# Reading the interface between a minibinder and an ArsR/SmtB transcription factor

The target, an ArsR/SmtB family transcription factor from Alphaproteobacteria: MLNEAEILTVLTALSQETRLRIVRTLVSAFPEGIPAGRLARSVGRSPPTLTFHLRVLEQAGLVQSRREAQSIIYTAMPERLTSLGTGLMEGCCGGRPEFCSPGEPERDIHTVASVRCGTEAGS

The starting design, an 82-residue minibinder: SLKKKKKKFKKFIKRIAKKNGVSKKVIKKFLKKIDNEEVSLLQELESFAEFIEEYDLEFDEEDMEEKIEIIDEYLEIIKAQQ

In silico complex, binder last:
């Protein structure tokens, strides 16, 4: 589970327009990823600018790279986003997960399927 | 130290901008902008990324490697401050 410093690092990395676009683009291309050149064109940035944003995202654990032949392929790490959500929702609604599922009507808590309120991420 | 890392970054910016034909006046103005206590380390990097786009700065392979090294050094300090 992410500690507070790790949560802040991930949130800081996501708190910029280009970096948010990169992450969303790579998530939509998971698990194959996108070559760096195509990614630069997709988000409308020069390669040197893209590299800066990718280093910030890599350090936050949100993306990773691999070499395929002569290309660098970037892929999202969706488990990092899941861990962020779990970390933010730790202790979920003061121990009452039924309050964290928007729109679901309250029912007999003991006999109906419980609402989801951030599944545990395992430590 | 942070002071040494900032000095290294400013020297790099000056060298790259000059190589790309950016005027001394523009370079000086940019360096003054980021040499401000109100500007966070991440904002310094983001400002440089904008500067790269604004002036179409080009990097050879060695310059790209140095840029990544400087970015990584800054990001390590930023992480340690959290």
């Amino acid at each position: 589970m992410l500690n507070e410093a790790e949560i802040l690092t991930v949130l800081t990395a996501l708190s910029q327009e280009t970096r948010l676009r990169i992450v969303r683009t790579l998530v939509s291309a998971f698990p194959e990823g996108i070559p760096a050149g195509r990614l630069a064109r997709s988000v409308g940035r020069s390669p040197p600018t893209l590299t800066f944003h990718l280093r910030v995202l890599e350090q936050a654990g949100l993306v990773q790279s691999r070499r395929e032949a002569q290309s660098i392929i970037y892929t999202a790490m969706p488990e990092r986003l899941t861990s962020l959500g779990t970390g933010l929702m730790e202790g979920c609604c003061g121990g009452r997960p039924e309050f964290c599922s928007p729109g679901e009507p309250e029912r007999d808590i003991h006999t109906v399927a419980s609402v989801r309120c951030g599944t545990e991420a395992g430590s | 130290s942070l002071k040494k890392k900032k000095k290294k970054f400013k020297k790099f910016i000056k060298r790259i901008a000059k190589k790309n034909g950016v005027s001394k006046k523009v370079i000086k103005k940019f360096l003054k902008k980021i040499d401000n206590e109100e500007v966070s380390l991440l904002q310094e990097l983001e400002s440089f990324a904008e500067f790269i786009e604004e002036y179409d700065l080009e990097f050879d392979e060695e310059d790209m490697e140095e840029k990544i090294e400087i970015i990584d050094e800054y990001l390590e300090i930023i992480k340690a401050q959290q």

The target site combines a nonpolar helical surface (P48, F52, V56), polar neighbors (T49, T51, Q59), two helical arginines (R19, R55) and a loop (G44, R45, S46). The binder faces it mainly with helices 3 and 4.

Nothing here is measured: all structures and effects on binding are a model's predictions. Each variant is compared with the working design, the best so far.

## A to L at position 49, E to A at 53, Q to R at 82

Problem: Indicate whether these swaps raise, lower, or preserve binding.

Solution: They are predicted to lower it greatly. Originally, binder A49 lies against target F52, its helix 3 neighbor E53 hydrogen-bonds to target S46 and T49, and the terminal Q82 bonds to target T9. The variant cannot be placed reliably. Crowding and lost hydrogen bonds are plausible causes, but no swap is isolated.

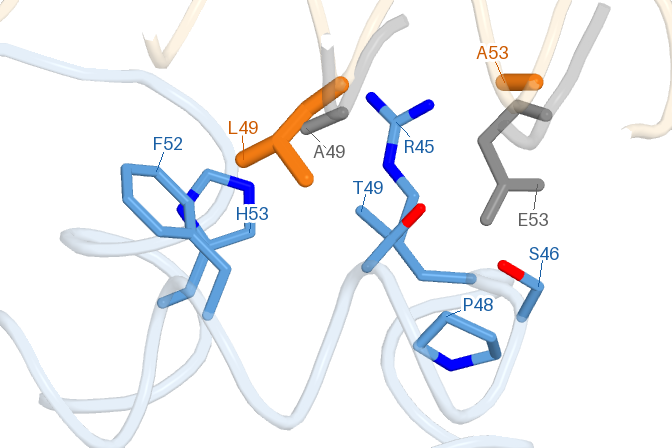
A to L at position 49 and E to A at 53 (old side chains gray, new orange), with target S46, T49 and F52 in blue. Each close-up shows one of several predicted models, with close polar atoms joined by dashes; a bond that most other predictions lack is treated as absent in the text.

## E to Y at position 53

Problem: How should this variant rank against the working design?

Solution: Below it in predicted binding. Binder Y53 rests against target S46 but loses glutamate's hydrogen bonds, and binder F59, M64 and K67 lose contacts with target P48. A bulky ring probably cannot replace a carboxylate that accepts bonds from backbone and hydroxyl groups.

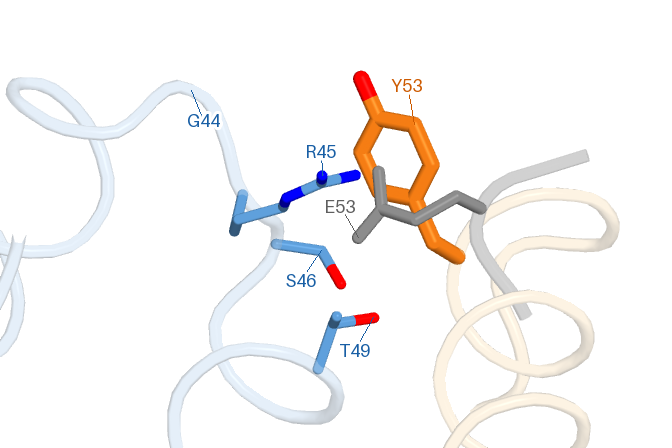
E to Y at position 53, beside target R45, S46 and T49.

## E to K at position 53, L to Y at 57, K to R at 79

Problem: Do these swaps strengthen or weaken the complex?

Solution: They weaken the modelled complex sharply, leaving its arrangement uncertain. Beforehand, binder L57 in a loop only grazes target P48, and K79 in helix 4 grazes target T9. Reversing the charge at the more engaged position 53 is the natural suspect, though unproven here.

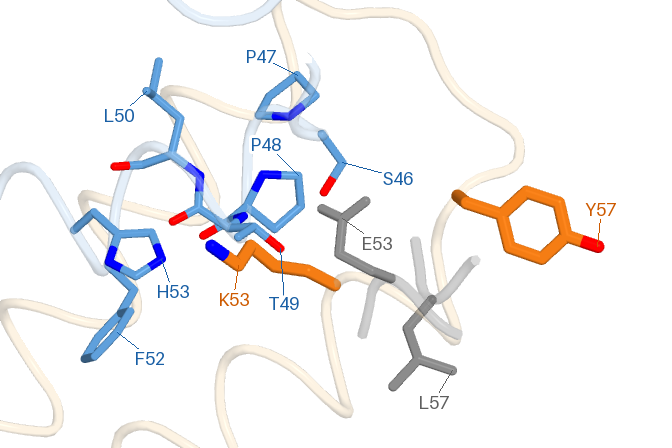
E to K at position 53 and L to Y at 57, overlaid on the earlier pose near target S46, P48 and T49.

## E to R at position 46, E to D at 53, M to F at 64

Problem: How would binding shift with these swaps?

Solution: It is expected to weaken greatly. Binder E46 in helix 3 forms a salt bridge with target R19, which arginine might repel. The other swaps shorten the acid facing target S46 and enlarge a helix 4 residue touching target P48. No dependable structure emerges, and the effects cannot be separated.

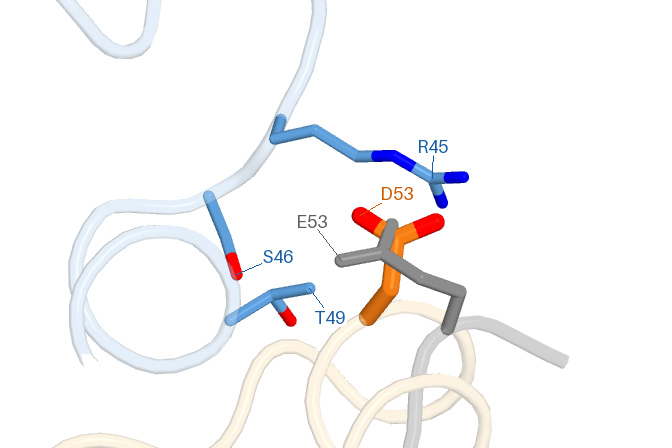
E to D at position 53, with target R45, S46 and T49.

## A to F at position 49, E to M at 53, I to L at 68

Problem: Is this variant a stronger binder?

Solution: No, it is predicted to be much weaker, with no settled binding geometry. Phenylalanine adds bulk where binder A49 meets target F52, methionine removes the carboxylate, and leucine reshapes helix 4's contact with target T51. Any of these could contribute.

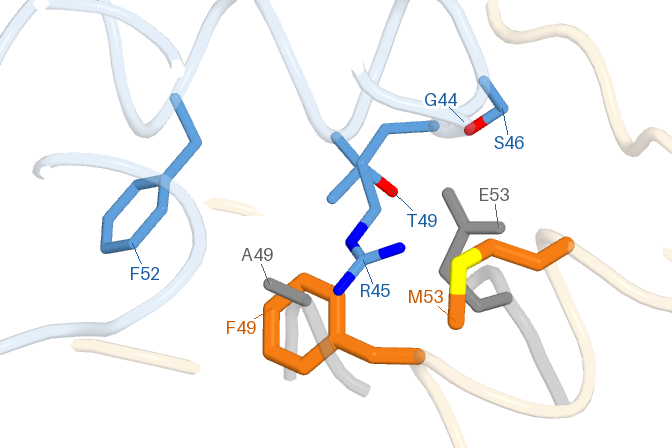
A to F at position 49 and E to M at 53, near target S46, T49 and F52.

## L to Y at position 45, E to Y at 53, I to T at 71

Problem: Indicate whether this combination raises, lowers, or preserves binding.

Solution: It lowers computed binding severely, and the new contacts are uncertain. Binder L45 in helix 3 and I71 in helix 4 originally press against target F52. The decline exceeds that of Y53 alone, suggesting that disturbing this nonpolar packing adds a cost.

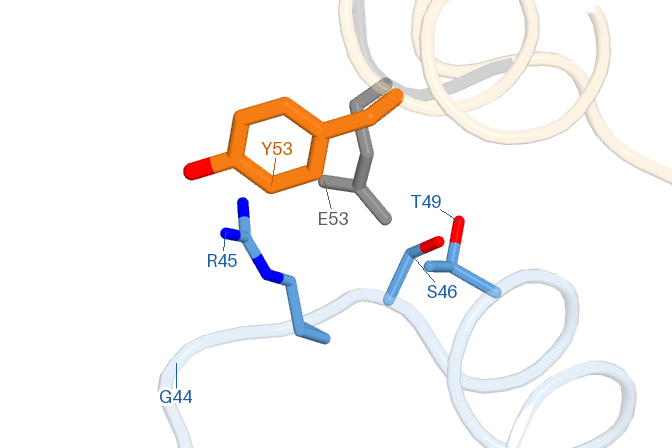
E to Y at position 53, superimposed on the earlier pose beside target R45, S46 and T49.

## E to K at position 53

Problem: Where should this variant rank against the working design?

Solution: Far below it in predicted binding. This swap alone leaves the binder without a credible placement. Lysine cannot accept glutamate's hydrogen bonds and would bring positive charge near target R45, which probably explains the decline.

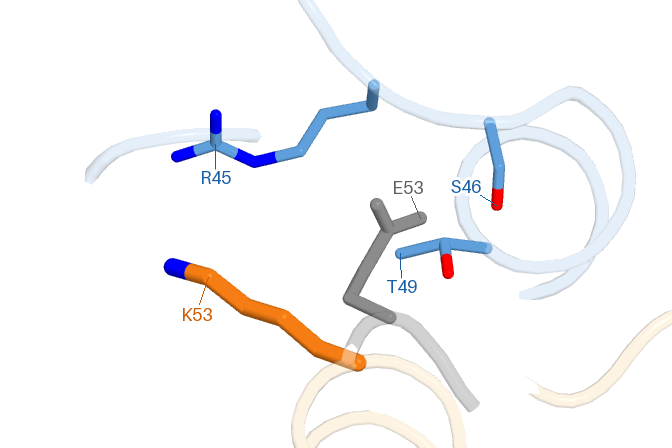
E to K at position 53, near target R45, S46 and T49.

## L to F at position 42, L to Y at 45, E to R at 76

Problem: Does this combination strengthen or weaken the complex?

Solution: It is predicted to weaken it greatly. Two helix 3 leucines near target F52 become aromatic, while binder E76 in helix 4, which only brushes target Q59, reverses charge. The rings may crowd target F52, but there is no trustworthy structure to check.

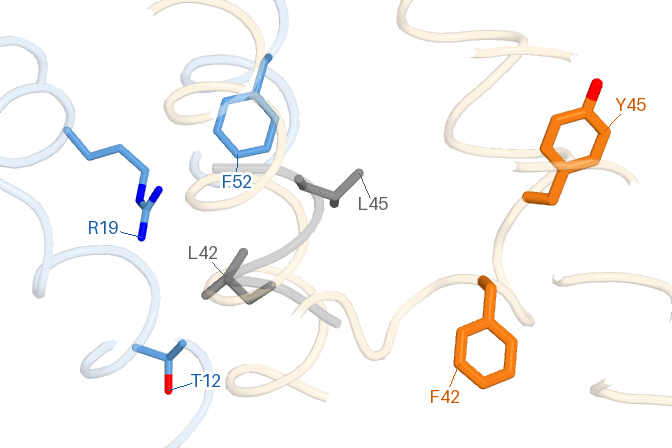
L to F at position 42 and L to Y at 45, overlaid on the earlier pose with target T12, R19 and F52.

## E to D at position 46, S to L at 47, E to A at 65

Problem: How would binding shift if the binder took on these swaps?

Solution: It is expected to strengthen greatly. Binder D46 keeps the salt bridge to target R19 but leaves target F52. Positions 47 (helix 3) and 65 (helix 4) make no lasting target contact before or after. Binder L42 gains contact with target T12 and I52 with target T49, whose hydrogen bond to the binder backbone moves from A49 to E53.

The shorter acid may let helix 3 settle differently, or leucine and alanine may stabilize their helices; no single swap can be credited. All three enter the working design.

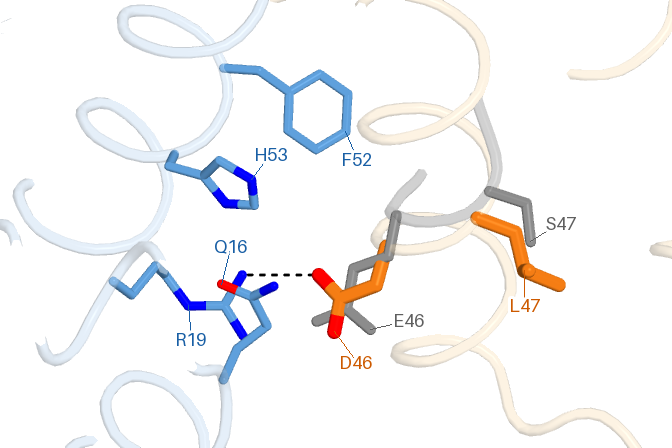
E to D at position 46 and S to L at 47, with target Q16, R19 and F52.

## D to Y at position 72

Problem: Is this variant a stronger binder?

Solution: No, it is far weaker in the model. Binder D72 in helix 4 forms a salt bridge with target R55 and a hydrogen bond with target Q59. Tyrosine holds no persistent contact, and binder K67 loses its bond to target T51. The charge pair seems to anchor this helix.

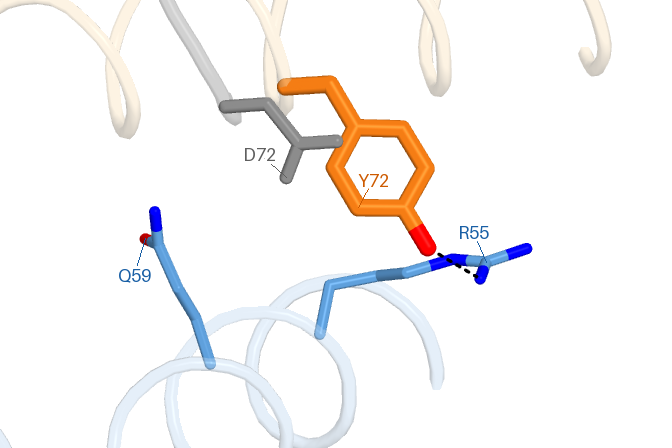
D to Y at position 72, beside target R55 and Q59.

## E to L at position 53

Problem: Indicate whether this swap raises, lowers, or preserves binding.

Solution: It lowers predicted binding steeply, with no convincing docked arrangement. Leucine is close to glutamate in size, but its side chain cannot hydrogen-bond to target S46 or T49. Filling the space appears insufficient.

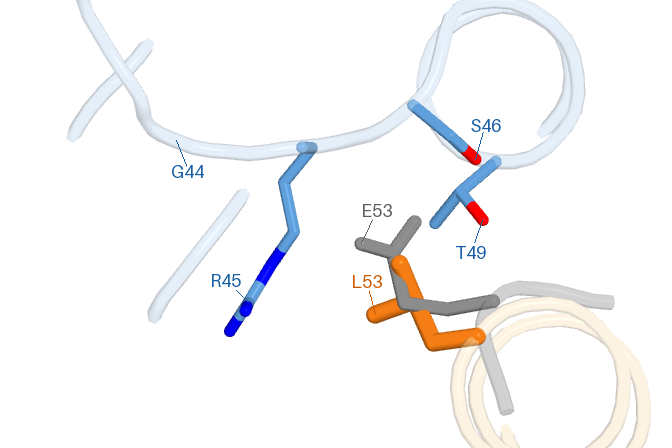
E to L at position 53, with target R45, S46 and T49.

## L to Y at position 45

Problem: How should this variant rank against the working design?

Solution: Far below it in computed binding. Binder Y45 still touches target F52, but binder I52 and the E53 backbone lose contacts with target T49, and K67 releases target T51. Gains elsewhere, such as binder L42 reaching target V56, do not compensate. The larger ring may push the helices out of position.

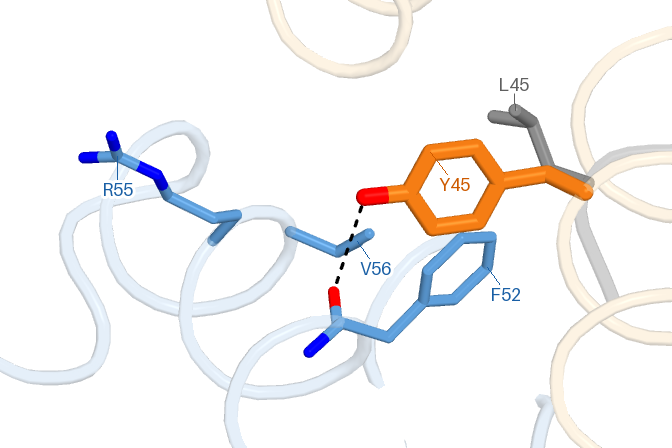
L to Y at position 45, near target F52, R55 and V56.

## E to H at position 53

Problem: Does this swap strengthen or weaken the complex?

Solution: It weakens the predicted complex. Binder H53 hydrogen-bonds to target R45 and stays against target T49, but glutamate's side-chain bonds to target S46 and T49 disappear. Histidine's polarity apparently makes it only a partial substitute.

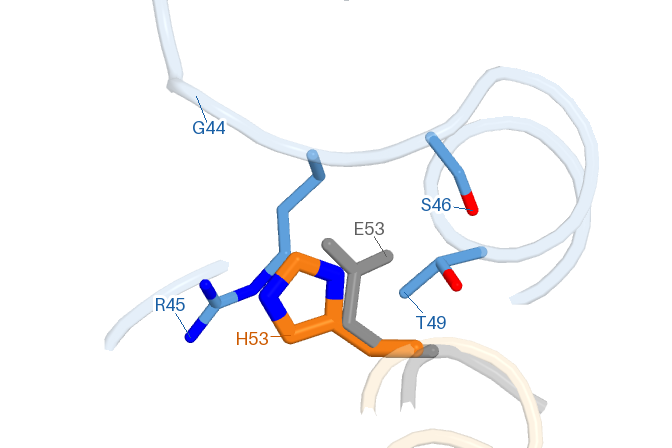
E to H at position 53, beside target R45, S46 and T49.

## K to F at position 67

Problem: How would binding shift with this swap?

Solution: It is predicted to strengthen. Binder K67 in helix 4 touches target F52 and hydrogen-bonds to target T51 and the P48 backbone. Phenylalanine gives up those bonds and lies against target P48 and F52, while binder L42 and D46 also gain contact with F52. Covering this nonpolar patch probably outweighs the lost bonds. F67 joins the working design.

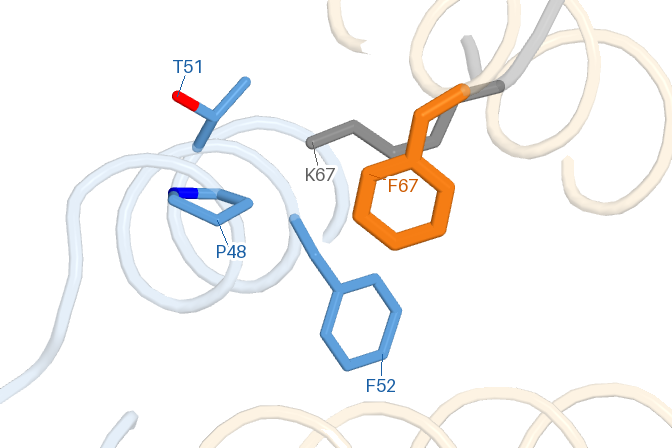
K to F at position 67, with target P48, T51 and F52.

## K to R at position 11, F to L at 30, E to D at 53

Problem: Is this variant a stronger binder?

Solution: No, it is predicted to bind about as well. Binder positions 11 and 30, in helices 1 and 2, make no sustained target contact. D53 keeps the hydrogen bonds to target S46 and T49, and both it and binder E50 form salt bridges with target R45.

Aspartate thus appears tolerated here, suggesting that the earlier D53 variant suffered from its companion swaps or its different background. The working design stays unchanged.

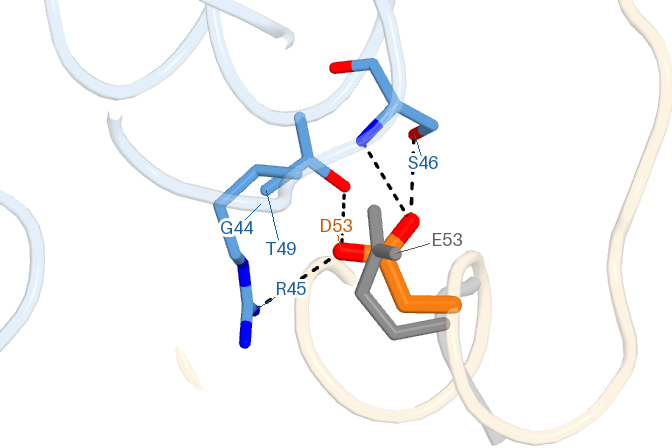
E to D at position 53, near target G44, R45, S46 and T49.

## E to Y at position 53, L to V at 57, L to Y at 75

Problem: Indicate whether these swaps raise, lower, or preserve binding.

Solution: They greatly lower modelled binding. Binder Y53 merely skims target G44 and T49, losing glutamate's hydrogen bonds. V57, like leucine, hardly reaches target P48. In helix 4, Y75 still touches target V56 and Q59 but loses packing with R55 and the backbone bond to Q59. Losses at positions 53 and 75 may add together.

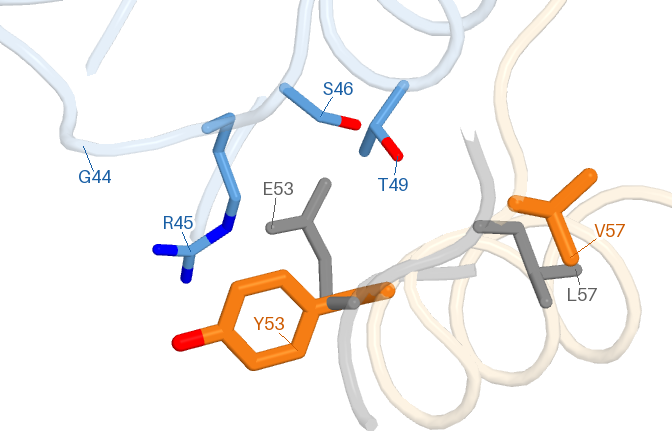
E to Y at position 53 and L to V at 57, with target G44, S46 and T49.

## What this target wants from a binder

The best design carries E to D at position 46, S to L at 47, E to A at 65 and K to F at 67. Its predicted binding is far better than the start's, with a confidently modelled interface.

Its sequence: SLKKKKKKFKKFIKRIAKKNGVSKKVIKKFLKKIDNEEVSLLQELDLFAEFIEEYDLEFDEEDMAEFIEIIDEYLEIIKAQQ

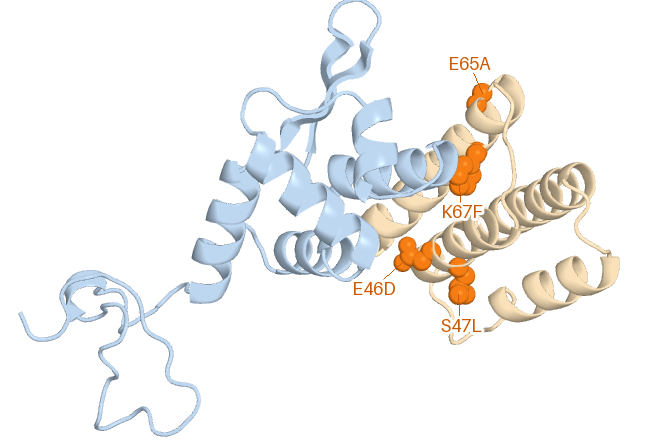
The final complex, with the target pale blue, the binder pale orange and side chains changed from the start as orange spheres.

The predictions favor a nonpolar center. Binder L42, L45, A49, F67 and I71 surround target F52; binder I52, F59, M64 and F67 cover target P48; and binder L75 lies along target R55, V56 and Q59. An aromatic ring helps at position 67, whereas position 45 prefers leucine to tyrosine. Keeping position 49 small seems prudent, although larger residues appear only alongside other swaps.

Around that center, the predictions favor acids: binder D46 facing target R19, D72 facing target R55, and glutamate or probably aspartate at position 53 facing target R45, S46 and T49. Binder D46, L47 and A65 are supported only as a set. The predictions argue against replacing D72 with tyrosine and against removing the carboxylate at position 53, especially for lysine or leucine.